# Substitutions in a minibinder against an acyl-CoA transferase

The target was an acyl-CoA transferase from Pseudomonadota, or possibly one domain of it: MLTFRETILAALHARLSALPATALRGDVLPERVPAEGLLILRDGEPGEPEVTLSPLRYHYQHRAEIEAVVQGAARETAFDALTASIGTALAADRTLSGLCDWVEAEAPRPVDLPVEGAASLKAAVIPVVLHYSTADPLG

The starting design was a 68-residue minibinder: GNERYKRHRIRLRKYGGSIWYIVDFTSPEEFVDILEKRGMNISEFEVEFEIADDEMREKMEELIKELR

A model of the two together, with the target as the first chain:
Amino acid sequence: MLTFRETILAALHARLSALPATALRGDVLPERVPAEGLLILRDGEPGEPEVTLSPLRYHYQHRAEIEAVVQGAARETAFDALTASIGTALAADRTLSGLCDWVEAEAPRPVDLPVEGAASLKAAVIPVVLHYSTADPLG
Amino acid sequence: GNERYKRHRIRLRKYGGSIWYIVDFTSPEEFVDILEKRGMNISEFEVEFEIADDEMREKMEELIKELR
């Protein structure tokens, strides 16, 4: 059985995989960026919980990240469309089918990728905050 | 909103620690019972009150002073 944290992260990855862009999890940047764009989900960190005592629950605001990468002459338009599609996918159901309390993305943060051909890329990190609680930090 | 009066809340953090422990309670007795159940010594914790009712807040301030 998967831990609750893994269940939520897998659900987020599945949600991203339903988009036209290629959606990877925890992988290295592939040698070539797919024509439809690339998303890489980084699990990130659950952070320190707030702990309710009656009942005992560990509440996390877990910061994951989506690295979004597009390539080509139309990269500005492609990037805008890609980030809009992520926003729409999360807004459609902020609970990931009831698995978490809330999921919310933050504005993209531009990044430079240390790869060949980087001048034709547009890339950003999109923080995604997952709100959920567990009965056990390792459950 | 109206939810602010359902229950009182006190947040506890060990001195030097980073984790907030949350006690939701309706009476001073319940607050004490929760601490006892968890084996928590209030003297080891910073407290932050999230209590809208001034009378209850003052009561809990005196209670915590006595427990320390």

The site was a target strand, E50 to T52, and its flanking loops. Binder W20 and I22, in the second strand, made backbone hydrogen bonds with target V51, and I22 made another with L53. Binder Y21, I34, R38 and M40 gathered around that leucine, while binder R11 formed a salt bridge with target E50. All structures and changes in binding were computed, not measured.

## 1. Positions 19 and 38

The first mutant, I to R at position 19 with R to F at position 38, ranked better and became the running best. In its loop, R19 kept isoleucine's contacts with target E48 and P49, reached V51 and added a salt bridge to E48. In the first helix, F38 lay against target L53 and L56 but lost arginine's hydrogen bond to the L53 backbone. The new charge pair plausibly outweighed that loss.

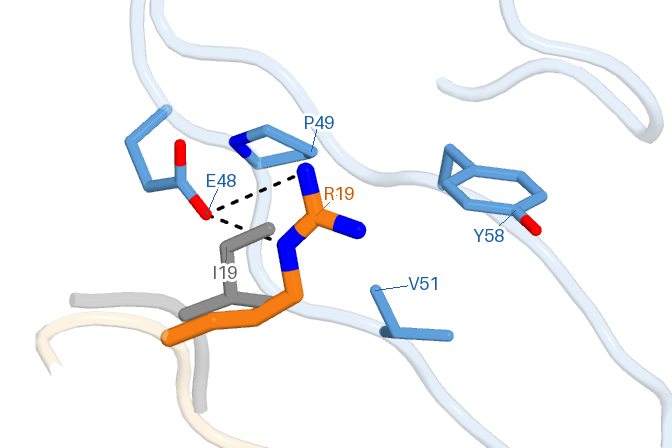
I to R at position 19 near target E48, P49 and V51, with the old side chain gray, the new orange and the target blue. Here and below, any dashes link polar atoms that lie close in one sampled model; the description keeps to bonds found in a majority of the models.

## 2. Positions 19, 30 and 38

R to Q at position 19, E to D at position 30 and F to A at position 38 were predicted to destabilize the complex greatly. The binder could not be placed reliably. Glutamine lacks the charge that paired with target E48, and alanine probably left L53 less covered.

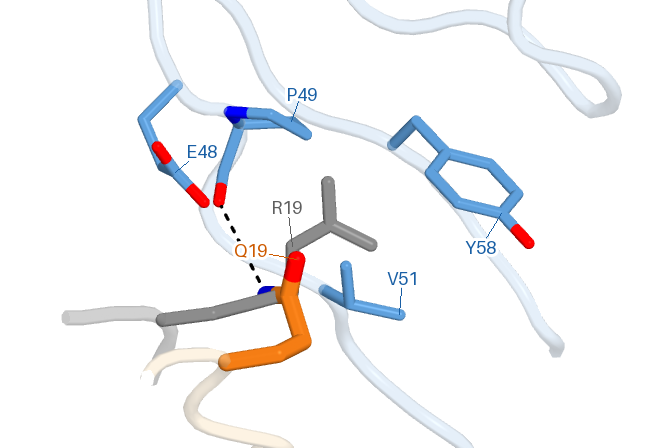
R to Q at position 19, beside target E48, P49 and V51.

## 3. Positions 18, 22 and 34

S to Y at position 18, with I to V at positions 22 and 34, ranked worse. V22 kept its backbone bonds but exchanged packing against target V51 for E50, and V34, in the first helix, lost target S54. Y18, like serine, only grazed target E48. The shorter valines may have fitted less snugly.

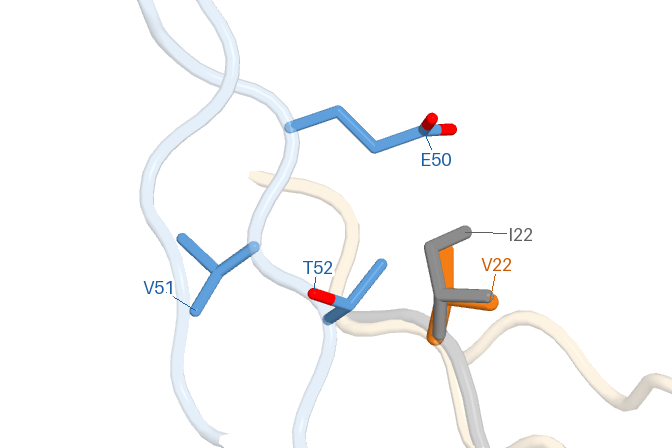
I to V at position 22, with target E50, V51 and T52.

## 4. Positions 11, 30 and 34

R to Q at position 11, E to A at position 30 and I to L at position 34 were expected to reduce affinity sharply. Neutral Q11 gave up the first strand's salt bridge to target E50. L34 and Y21 both lost target L53, suggesting that even an isomer of isoleucine could disturb nearby packing.

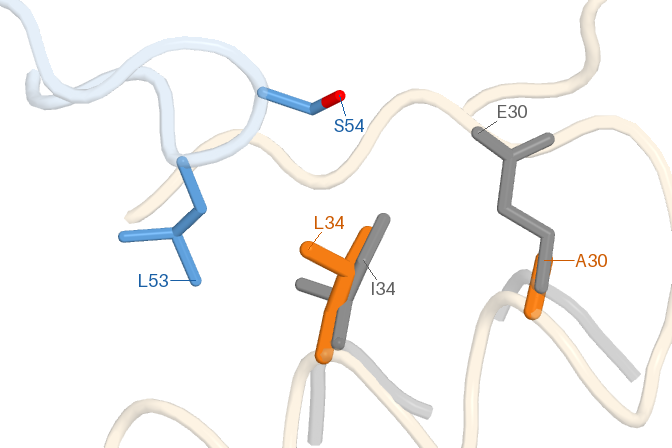
I to L at position 34 and E to A at position 30, with target L53 and S54.

## 5. Positions 19 and 38

With R to T at position 19 and F to L at position 38, the binder was far less likely to bind, by the model. No dependable arrangement emerged. Short, uncharged threonine could not have reproduced the salt bridge to target E48, although the smaller residue at 38 may also have mattered.

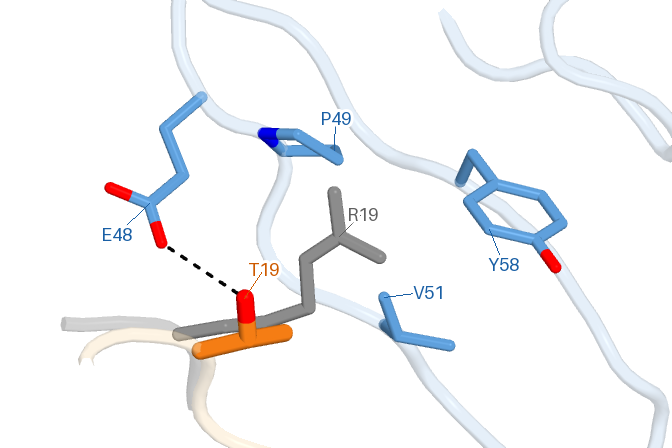
R to T at position 19, near target E48, P49 and V51.

## 6. Positions 3, 19 and 38

E to S at position 3, R to I at position 19 and F to R at position 38 ranked worse. Position 3 made no lasting target contact, so this essentially restored the starting interface. R38 regained its hydrogen bond to target L53, which apparently did not compensate for I19 losing target V51 and the E48 salt bridge.

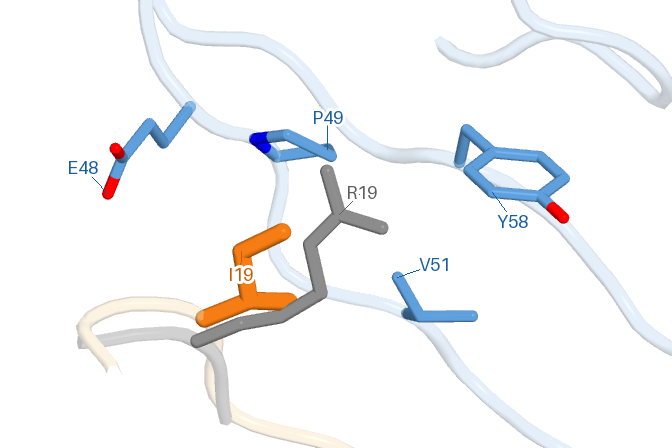
R to I at position 19, alongside target E48, P49 and V51.

## 7. Positions 19 and 30

R to G at position 19 and E to A at position 30 were predicted to destabilize the complex severely, leaving the binder's placement uncertain. Because E30 had no stable contact with the target, removal of the arginine side chain was the likelier cause, though an indirect effect of A30 remained possible.

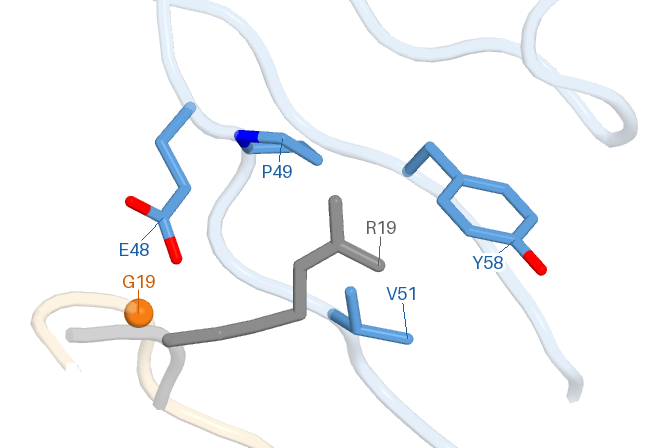
R to G at position 19, with target E48, P49 and V51.

## 8. Positions 20, 22 and 24

W to Y at position 20, I to V at position 22 and D to L at position 24 ranked far worse. The strand pairing survived, and L24 even added packing against target T52 and a backbone bond to L53. However, V22 lost its packing against target V51 and T52, and binder I34 lost L53. These nonpolar contacts may have been worth more than the additions.

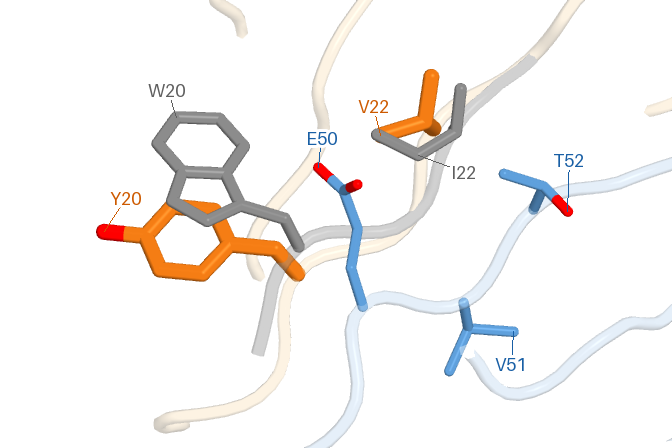
I to V at position 22 and W to Y at position 20, with target E50, V51 and T52.

## 9. Positions 19, 24 and 38

R to K at position 19, D to N at position 24 and F to H at position 38 made binding much less likely, by the model. No trustworthy complex was obtained. Lysine preserved the positive charge that had faced target E48, so charge alone appeared insufficient in this combination.

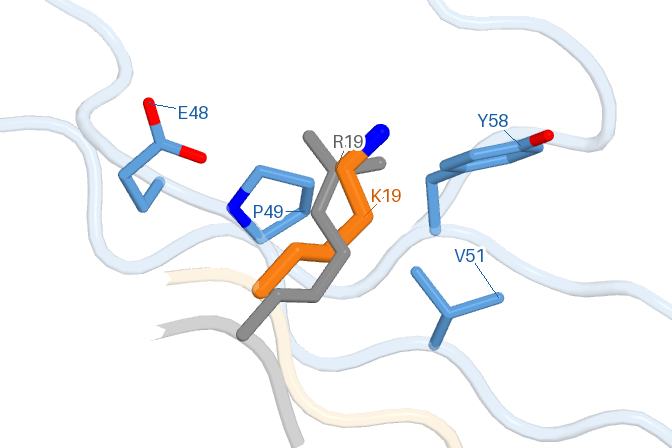
R to K at position 19, beside target E48, P49 and V51.

## 10. Positions 22, 34 and 40

I to V at position 22, I to L at position 34 and M to R at position 40 were expected to reduce affinity greatly. The binding geometry was unresolved. Loop residue M40 had rested against target L53, where a charged replacement might be poorly tolerated, but the other substitutions also altered packing residues.

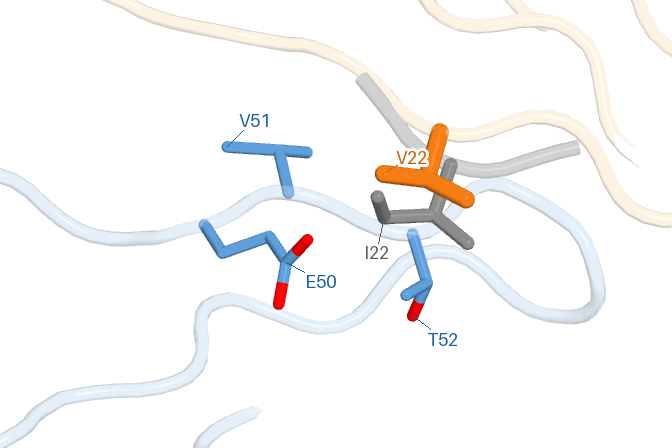
I to V at position 22, near target E50, V51 and T52.

## 11. Positions 20 and 23

W to M at position 20 with V to F at position 23 ranked far worse. M20 retained the backbone bond to target V51, and F23 pressed against L53, which valine had only brushed. Elsewhere, R11 lost its salt bridge and I22 shifted its packing from target V51 to E50. The bulky ring may have displaced the binder.

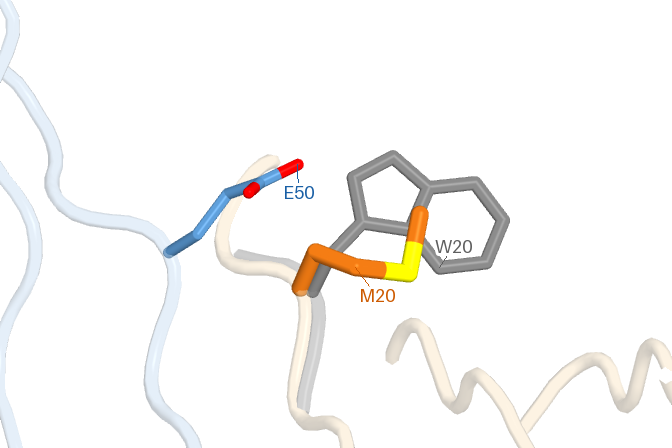
W to M at position 20, with target E50.

## 12. Positions 19, 22 and 30

R to W at position 19, I to A at position 22 and E to A at position 30 were predicted to destabilize the complex markedly. The model found no convincing placement. Tryptophan offered no charge for target E48, and alanine was probably too small to cover V51 and T52.

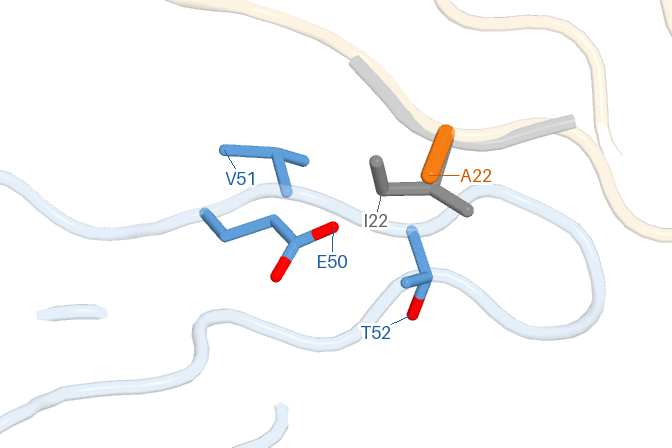
I to A at position 22, alongside target E50, V51 and T52.

## 13. Positions 23, 38 and 59

V to A at position 23, F to R at position 38 and K to E at position 59 were predicted to stabilize the complex, and this mutant became the running best. R38 gave up phenylalanine's contact with target L56 but both packed against L53 and hydrogen-bonded to its backbone, now with R19 also present. That dual role may explain the gain, although it was not isolated. A23 scarcely met target L53, and E59, in the second helix, made no persistent contact.

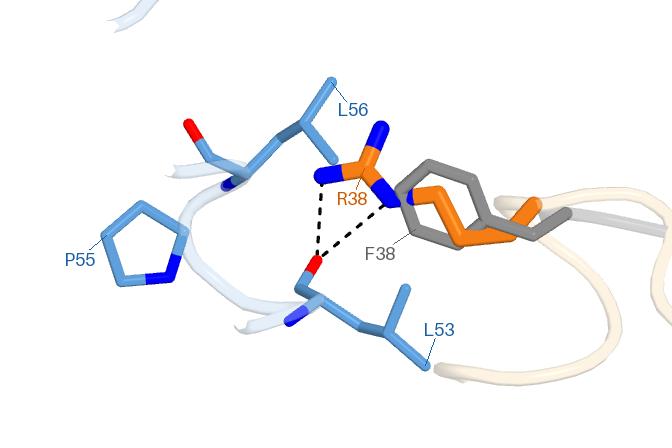
F to R at position 38, with target L53, P55 and L56.

## 14. Positions 22 and 34

I to F at position 22 and I to L at position 34 ranked worse than the new running best. L34 kept target L53 and S54 this time. F22 held its backbone bonds but packed against target E50 instead of V51, and the R11 salt bridge disappeared, perhaps because the ring crowded E50.

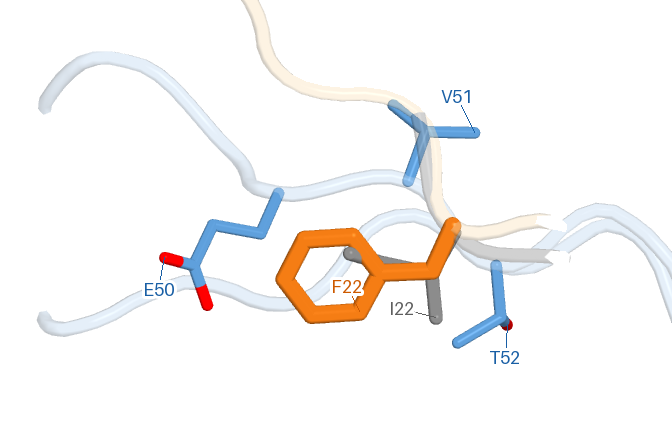
I to F at position 22, beside target E50, V51 and T52.

## 15. Positions 11, 23 and 38

R to M at position 11, A to W at position 23 and R to Q at position 38 left the binder far less likely to bind, by the model, and without a reliable orientation. Methionine could not form a salt bridge with target E50, while tryptophan and glutamine may have disrupted the cluster around L53.

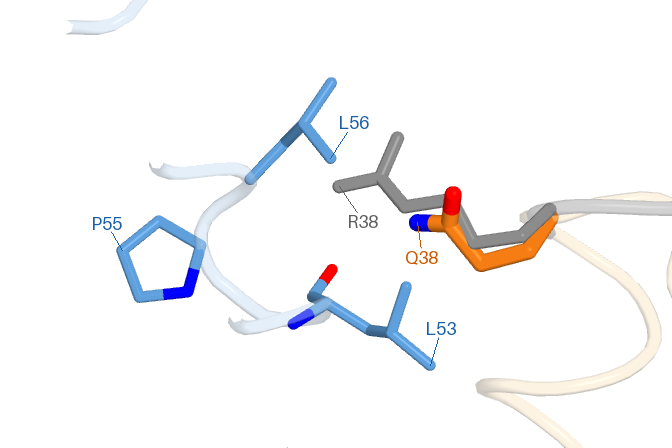
R to Q at position 38, with the mutant laid onto the earlier design's pose near target L53, P55 and L56.

## 16. Positions 18, 20 and 52

S to K at position 18, W to V at position 20 and A to E at position 52 were expected to enhance affinity, and all were carried into the running best. V20 kept the backbone bond to target V51, and I22 moved its packing from V51 to E50. Loop residues K18 and E52 had no sustained target contact. The contacts did not explain the gain, though valine's preference for strands may have helped.

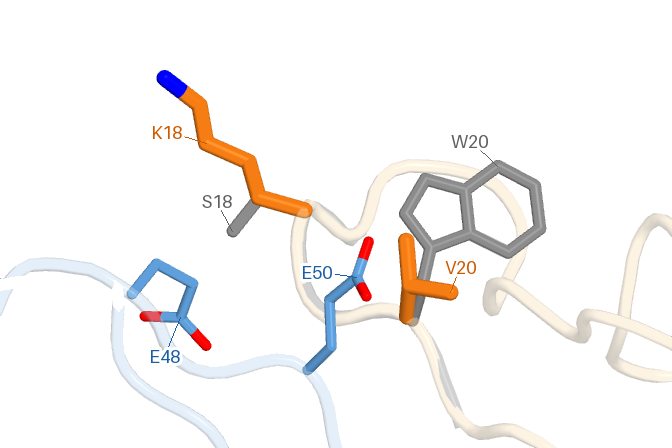
W to V at position 20 and S to K at position 18, with target E48 and E50.

## 17. Positions 1 and 13

G to N at position 1 and R to K at position 13 ranked about the same, and the running best was retained. Neither the terminal residue nor the first-strand position engaged the target steadily, before or after substitution.

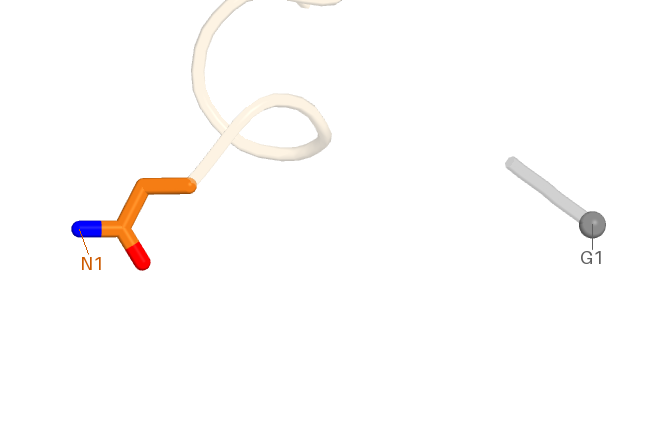
G to N at position 1, with the old binder laid onto the new pose and no target residue near enough to draw.

## What the target wants from a binder

Mutant 16 was the best overall and ranked far better than the start, with a confidently predicted interface. It carried the substituted residues K18, R19, V20, A23, E52 and E59.

Its sequence was: GNERYKRHRIRLRKYGGKRVYIADFTSPEEFVDILEKRGMNISEFEVEFEIEDDEMREEMEELIKELR

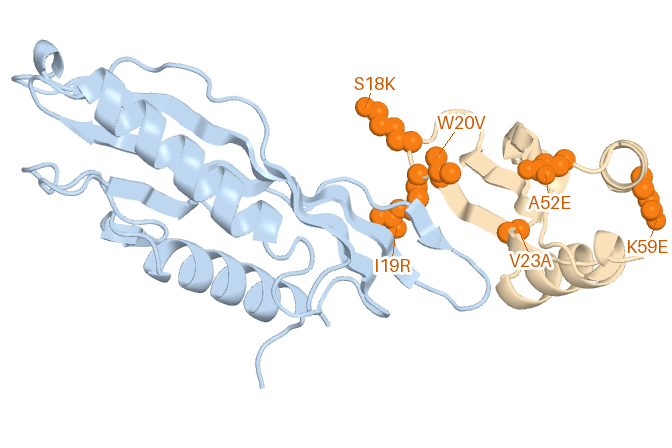
The final complex, with the target pale blue, the binder pale orange and side chains that differ from the start as orange spheres.

The predictions favored a binder strand paired through positions 20 and 22 with the backbone of target V51 and L53, supported by arginines at 11 and 19 facing target E50 and E48. Position 20 needed no large side chain, whereas every mutant replacing I22, R11 or R19 ranked lower, always alongside other substitutions.

Around target L53, the predictions favored nonpolar packing from binder Y21, I34 and M40, with R38 adding a hydrogen bond to the backbone. They argued against aromatic bulk at 22 or 23, valine or leucine at 34, and charge at 40, although these too were tested only in combination. New contacts at 23 or 24 did not rescue mutants that had lost established salt bridges or packing.